Engineer: The target is a copper-binding protein from Pseudomonadota: MKTHFAIAAVATLALSGLAYAKGDLTLKPTELEELTVGLGDSGFGVSQQKYELETGKSYTLTIKSTGKKECAWQSPGLFQNIFLRKVEAGGMEIKAVHLTELEFEEEGEAEMFFVPIKPGNYAWYCKGMEERGMKGEFIVK

The starting design is a 77-residue minibinder: SQEEEIKRMDEKLVVLAIAVAKSGSDEHLQYLKKAHSYEVEYYKVMARGGEEARQEAGRILEQLKAAAEELARRLAQ

In silico complex, binder last:
């Protein structure tokens, strides 16, 4: 075999390696940019305001609070319209069908593993702090 | 084993969720939530420990499998 055959074989193996992890590609989530709440001198800043998501894709989102403001993090529309695989927090793996909130009373973080099911624009917010700007949205299509 | 089966079901539910999203059916979503509730109940029962809990969890696992199969059938229609 000459150089052309070897190049094609290498490319095929590289793609095959990525594709042949049974279950891993289907279950391997796309890692979203971390959402931090409690930023800035005031503690009302947020790192991200919008997430653009696709139905039928597996995601993970880490939500982190600085603790400057208590944040009862909610997104009722998103919570009703996803498959929630799990939440990881504090070394725990939390299995639940449905969330109503993730409450950060101090500095901390939680990671949600989920699949959006229905398209829509779903607000997220720190409950009671929306007028201070502790809010954003998930645009699911 | 029961442990291997629940791990297989963890993975299957994610695959089914992706298929439900593609279908866009509210009915399919409700079947997915039903199957998911059996999976959560399985872990809840197993957390109690002991042989009676394990036997009860085994029955819940069969309900989970049946619910997943029903959803798969509806998705194939």
């Amino acid at each position: 075999m000459k150089t052309h055959f070897a190049i094609a074989a290498v490319a095929t193996l590289a793609l095959s390696g990525l594709a042949y992890a049974k279950g891993d590609l289907t279950l391997k989530p796309t890692e979203l940019e971390e959402l931090t709440v409690g930023l800035g001198d005031s503690g009302f800043g947020v790192s991200q305001q919008k997430y653009e998501l696709e139905t039928g894709k597996s995601y993970t989102l880490t939500i982190k609070s600085t603790g400057k403001k208590e944040c009862a993090w909610q997104s009722p529309g998103l919570f009703q319209n996803i498959f929630l695989r799990k939440v990881e927090a504090g070394g725990m793996e939390i299995k639940a069908v449905h969330l109503t909130e993730l409450e950060f009373e101090e500095e901390g973080e939680a990671e949600m593993f989920f699949v959006p099911i229905k398209p829509g624009n779903y607000a997220w917010y720190c409950k009671g702090m929306e007028e201070r700007g502790m809010k954003g949205e998930f645009i699911v299509k | 084993s029961q442990e291997e089966e629940i791990k297989r079901m963890d993975e299957k539910l994610v695959v089914l969720a992706i298929a439900v999203a593609k279908s866009g059916s509210d009915e399919h979503l409700q079947y997915l939530k039903k199957a998911h509730s059996y999976e959560v109940e399985y872990y809840k029962v197993m957390a109690r420990g002991g042989e009676e809990a394990r036997q009860e969890a085994g029955r819940i696992l069969e309900q989970l499998k049946a619910a997943a199969e029903e959803l798969a059938r509806r998705l194939a229609q």

Where do they meet?

Analyst: The binder's first two helices cover a patch of target strands and loops. Its Leu13, Ala17, Leu32 and His36 surround the target's Phe83, while its Asp26 pairs with the target's Lys118. All structures and edit effects here are computed, not measured.

Engineer: Would L29N+L32I give me a better binder?

Analyst: No, a predicted equivalent, so the start remains the incumbent. Ile32 covers the target's Phe83 as leucine does. Asn29 keeps the target's Ile117 and loses Lys118, a contact that seems dispensable here.

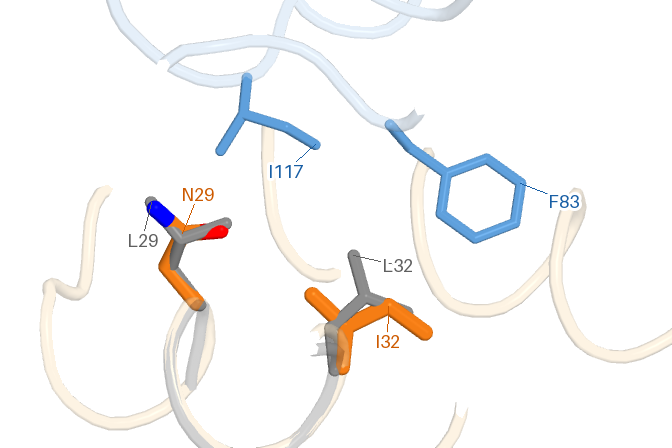
L29N+L32I near the target's Phe83 and Ile117, with old side chains gray, new ones orange and target residues blue. These views use one predicted model apiece and draw its polar contacts as dashes; the text counts only contacts that most of the models share.

Engineer: Does E11T+H36W enhance affinity?

Analyst: No, predicted affinity is diminished. Binder position 11 gives up only a faint touch on the target's Leu27. Trp36 packs more widely, adding the target's Ala96, but loses histidine's hydrogen bond to the Leu84 backbone, the likelier cause.

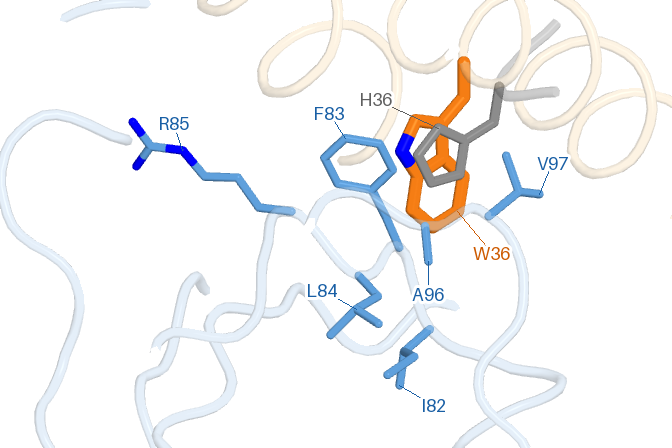
H36W beside the target's Phe83, Leu84, Ala96 and Val97.

Engineer: Does H36L+Y43D cost us anything?

Analyst: Yes, predicted binding drops. Leu36 keeps the target's Phe83 and Val97 but cannot hydrogen-bond to Leu84, and Asp43 hardly reaches the target's Lys95, which tyrosine rests against. The binder's Glu39 gains a salt bridge to that lysine, apparently too little compensation.

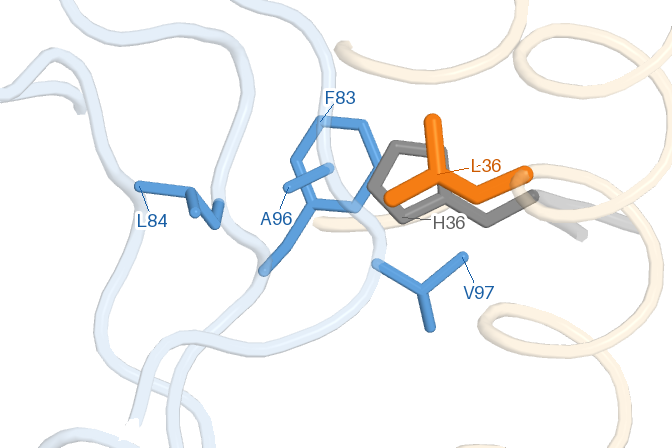
H36L with the target's Phe83, Leu84 and Val97.

Engineer: Would A17S+I18V be a better binder to order?

Analyst: No, it is modelled as equivalent. Ser17 stays on the target's Phe83 though it loses Val115, and Val18 still meets the target's Gly56. Both are modest changes in size, which may explain the tolerance.

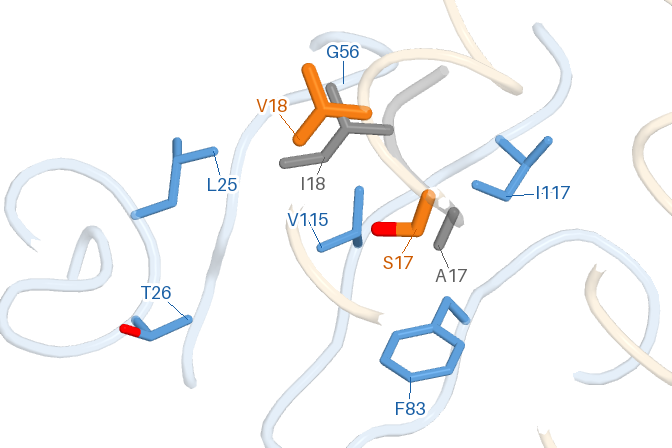
A17S+I18V facing the target's Gly56, Phe83 and Val115.

Engineer: Does A17H+D26F show enhanced affinity?

Analyst: No, predicted affinity is greatly diminished, with no reliable pose to inspect. Histidine may crowd the space alanine fills against the target's Phe83 and Val115, and phenylalanine cannot form the salt bridge to its Lys118.

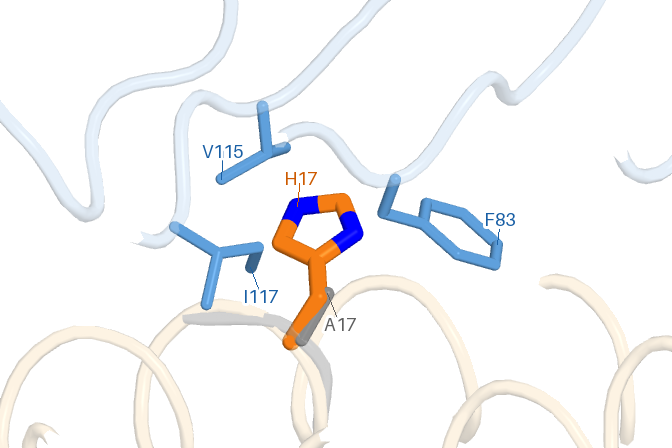
A17H overlaid on the earlier pose, near the target's Phe83, Val115 and Ile117.

Engineer: Is there a cost to L13W+K33L?

Analyst: Yes, binding is predicted to weaken. Trp13 still meets the target's Phe83, but Leu33 trades lysine's hydrogen bond to the target's Gln80 backbone for packing on His98. The binder shifts, breaking its His36 bond to Leu84 and its Val14 contact with the target's Arg85. Either edit could be responsible.

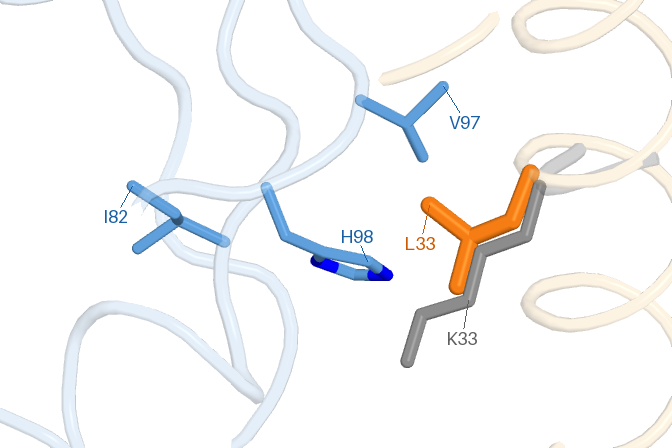
K33L beside the target's Ile82, Val97 and His98.

Engineer: Would A17I+H36V make a better binder?

Analyst: No, a far worse one in prediction, without a trustworthy pose. Isoleucine adds branched bulk where alanine meets the target's Phe83, and valine cannot supply the hydrogen bond to its Leu84. Both plausibly contribute.

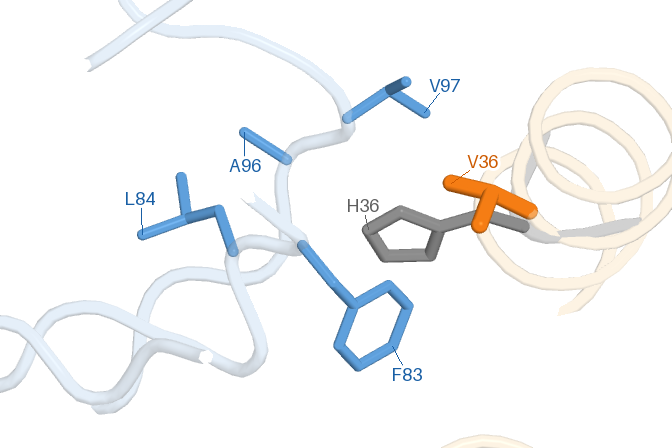
H36V overlaid on the earlier pose, near the target's Phe83, Leu84 and Val97.

Engineer: Does E11R+D26E raise affinity over the incumbent?

Analyst: No, computed affinity is comparable, and the starting design stays. Glu26 preserves the salt bridge to the target's Lys118. Glu11 only grazes the target's Leu27 and Arg11 makes no lasting contact, so reversing that charge seems to matter little.

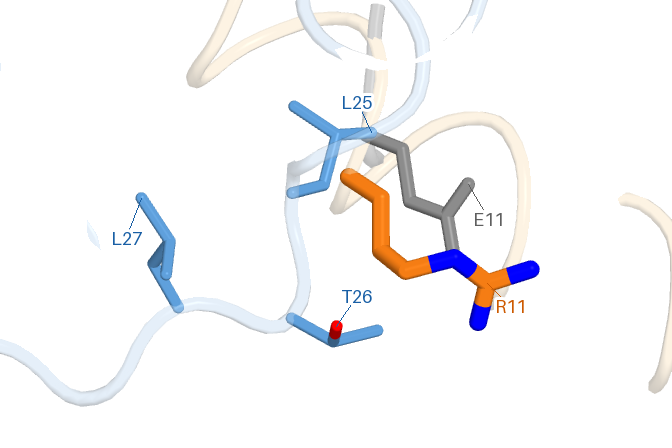
E11R near the target's Leu25, Thr26 and Leu27.

Engineer: Does L29F+H36Q+A66P cost us binding?

Analyst: No, it brings a large predicted gain and becomes the incumbent. Phe29 keeps the target's Ile117 and Lys118 and extends to Asn81 and Ile82. Gln36 retains histidine's packing and its bond to the target's Leu84. Position 66, in the binder's third helix, stays off the target, and proline usually disrupts helices. The wider aromatic packing is a plausible cause, but no edit is isolated.

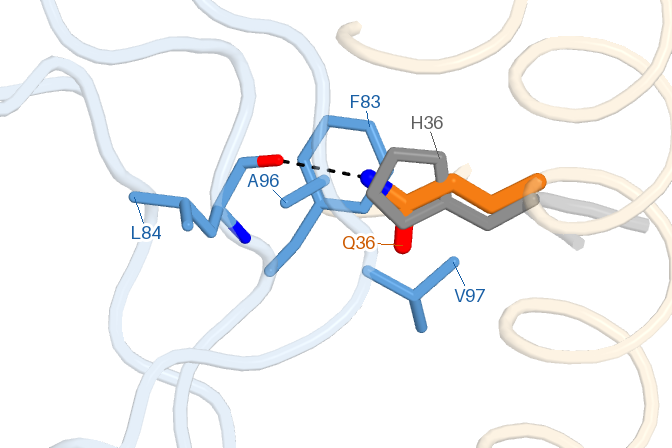
H36Q with the target's Phe83, Leu84 and Val97.

Engineer: Would ordering D10E+F29Y+V40I improve on that?

Analyst: No, it is predicted to be far worse. Tyr29 hydrogen-bonds to the target's Gln80 and Ile82 backbones, but of phenylalanine's packing keeps only Ile117. Glu10 holds the target's Lys95 but drops aspartate's salt bridge to Arg85, and Ile40 loses the target's Val97. The new bonds, including one from the binder's Glu39 to Lys95, seem not to repay these losses.

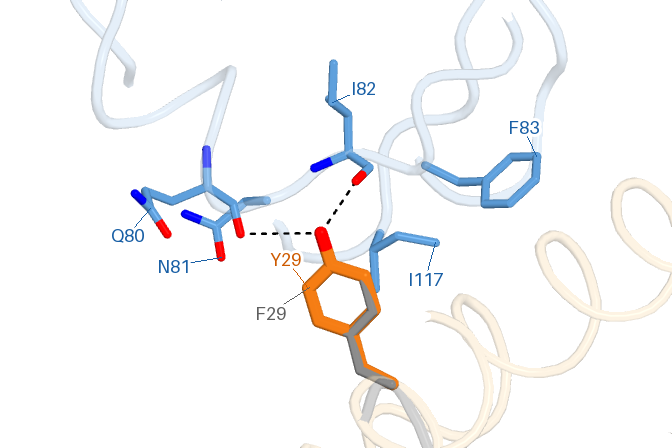
F29Y among the target's Gln80, Ile82 and Ile117.

Engineer: Is affinity enhanced with V14I+A21L+F29L?

Analyst: No, it falls sharply in prediction, and no dependable pose emerges. Returning to Leu29 removes the aromatic ring, yet leucine fits in the starting design. That casts suspicion on added bulk, from Leu21 against the target's Thr55 and Ile117 or Ile14 against its Arg85.

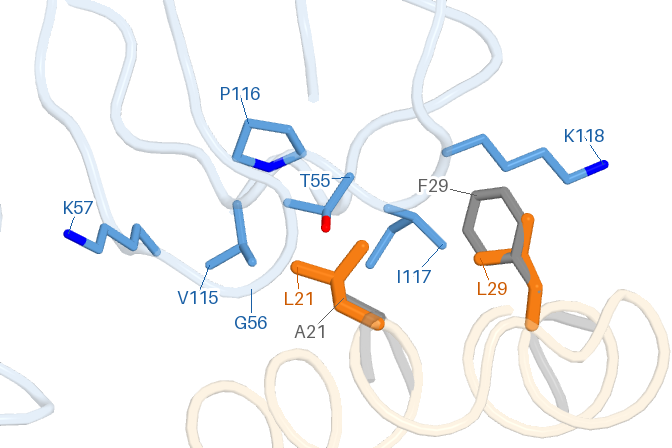
A21L+F29L overlaid on the earlier pose, near the target's Thr55, Ile117 and Lys118.

Engineer: Do we lose anything with Q36H+Y43E+M46A?

Analyst: No, predicted binding holds, though the incumbent stays. His36 makes the same contacts as glutamine, suggesting either serves. Glu43 largely leaves the target's Lys95, and binder position 46 is off the interface throughout. The binder's Glu11 and Phe29 also release the target's Leu27 and Ile82, respectively, at no evident net cost.

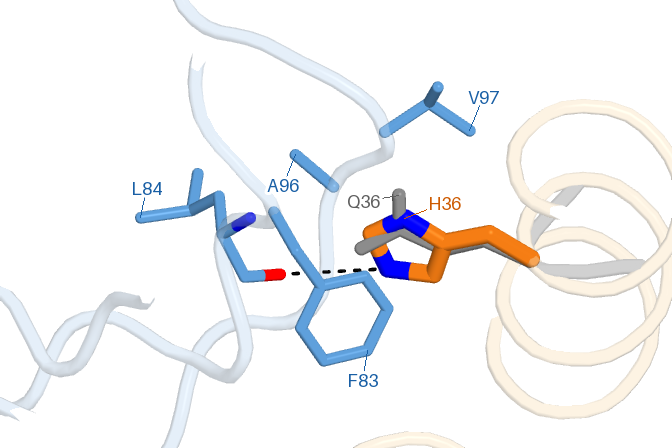
Q36H beside the target's Phe83, Leu84 and Val97.

Engineer: Would E11Y+A17D+I18Q give me a better binder?

Analyst: No, a much worse one is expected, and its pose is uncertain. Asp17 would bury a charge against the target's Phe83 and Val115, a likely penalty. Gln18 also makes the contact with the target's Gly56 polar, and Tyr11 adds bulk near its Leu27.

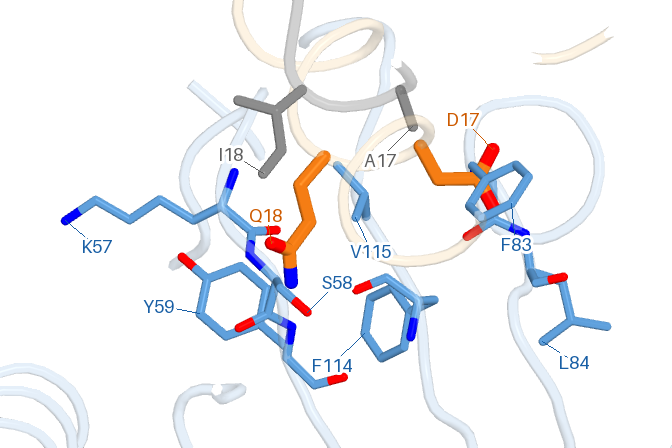
I18Q+A17D overlaid on the earlier pose, near the target's Ser58, Phe83 and Val115.

Engineer: Does D26H+L32F enhance affinity?

Analyst: No, modelled affinity is far lower, with no credible pose. His26 removes the negative charge facing the target's Lys118, while Phe32 may be too large for leucine's place on the target's Phe83.

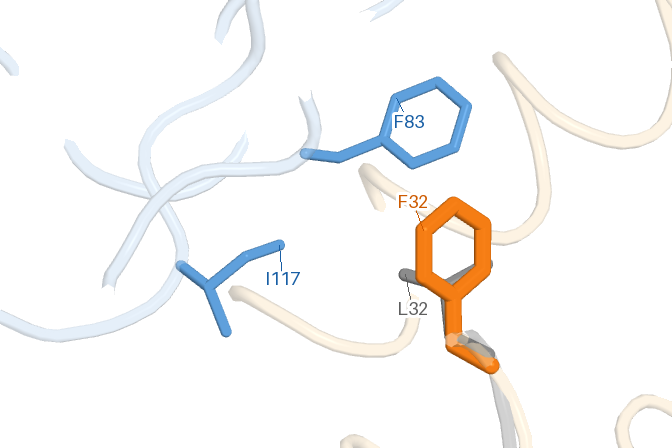
L32F overlaid on the earlier pose, near the target's Phe83 and Ile117.

Engineer: Does E11I+L13K+L32K cost us anything?

Analyst: Yes, a great deal of predicted binding, and the binder has no settled placement. The leucines covering the target's Phe83 become lysines, probably costly to bury so near its Arg85. Ile11, at the edge by the target's Leu27, is less suspect.

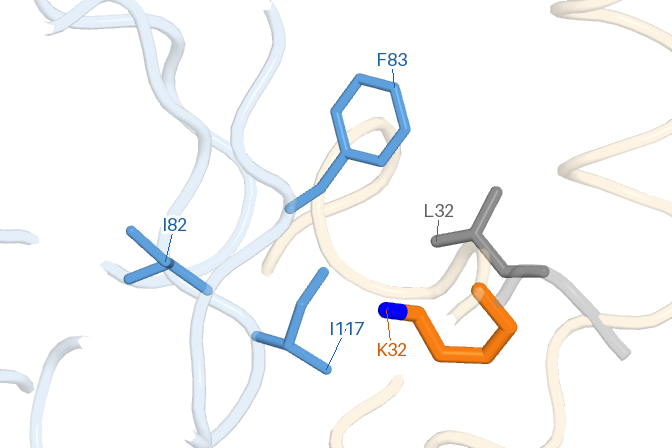
L32K overlaid on the earlier pose, near the target's Ile82, Phe83 and Ile117.

Engineer: Would E11V+A17R be a better binder?

Analyst: No, far worse by prediction. The binder docks differently, with Arg17 away from the target's Phe83 and Val115, bonding instead to the Gln80 and Ile82 backbones and lying on Val97. Val11 loses the target's Leu27. Arginine probably cannot fit where alanine sits.

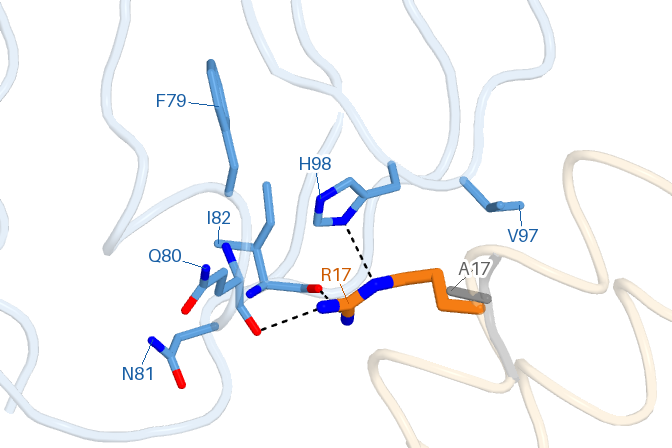
A17R with the target's Gln80, Ile82 and Val97.

Engineer: Does E11S+I18F+Y43D show enhanced affinity?

Analyst: No, predicted affinity is diminished. Phe18 spreads from the target's Gly56 onto Thr26, Leu27, Ser58 and Val115, and Asp43 replaces tyrosine's packing on the target's Lys95 with a salt bridge. Only Ser11 loses its partner, Leu27, so the contacts do not explain the drop.

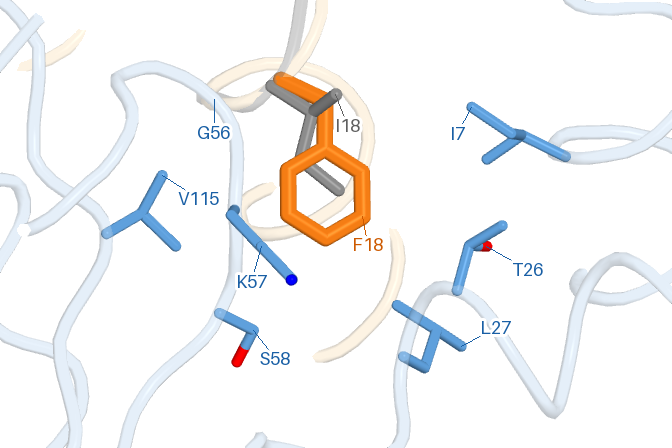
I18F among the target's Thr26, Leu27, Gly56, Ser58 and Val115.

Engineer: Does F29W+Q36H cost us binding?

Analyst: No, it gains predicted binding and becomes the incumbent. His36 keeps glutamine's contacts, including the bond to the target's Leu84. The pose shifts, and Trp29 rests only on the target's Ile117, giving up Asn81, Ile82 and Lys118. Q36H appears earlier in a design with no net change, which points tentatively to tryptophan, though its narrower contacts do not show why.

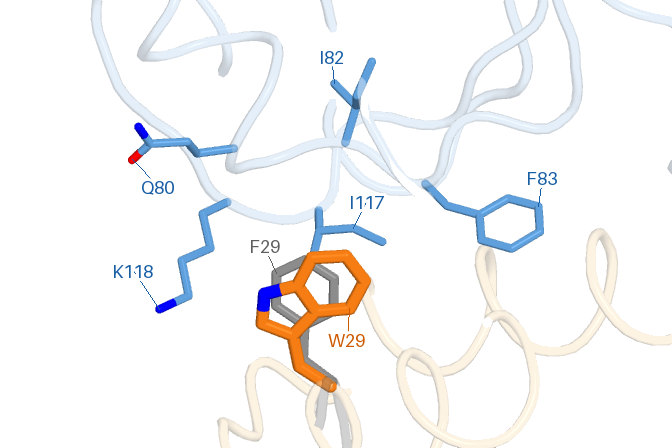
F29W near the target's Ile82, Phe83, Ile117 and Lys118.

Engineer: Which design is best overall?

Analyst: That one, which amounts to L29W+A66P on the start and has a confidently modelled interface and far better predicted binding: SQEEEIKRMDEKLVVLAIAVAKSGSDEHWQYLKKAHSYEVEYYKVMARGGEEARQEAGRILEQLKPAAEELARRLAQ

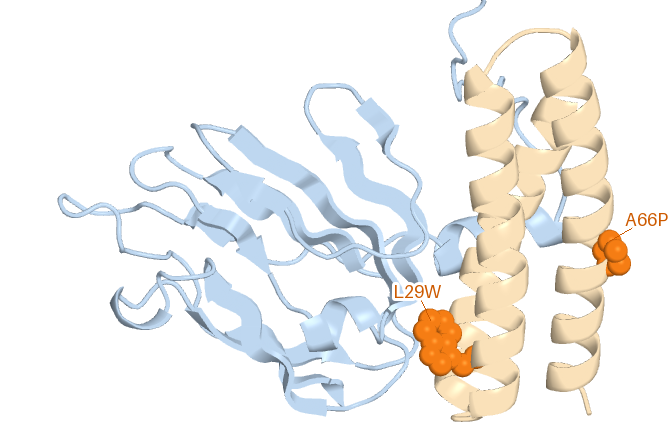
The final complex, with the target pale blue, the binder pale orange and side chains that differ from the start as orange spheres.

Engineer: What does this target want from a binder?

Analyst: The predictions favor a hydrophobic cover for the target's Phe83: leucine at binder position 13, leucine or isoleucine at 32, and small, uncharged alanine or serine at 17. They favor histidine or glutamine at 36 to hydrogen-bond with the target's Leu84 backbone, and aspartate or glutamate at 26 for its Lys118. Against the target's Ile117, the leading designs carry tryptophan or phenylalanine at 29 and alanine at 21. The binder's Asp10, Val14, Ile18 and Val40 complete the interface, while Pro66 comes along with no demonstrated role.

They disfavor bulk or charge at 17, lysines over Phe83, and losing either the backbone bond at 36 or the acid at 26. Tyrosine at 29 and leucine at 21 also warrant caution. All these preferences are inferred from combined edits, and extra contacts alone do not ensure better predicted binding.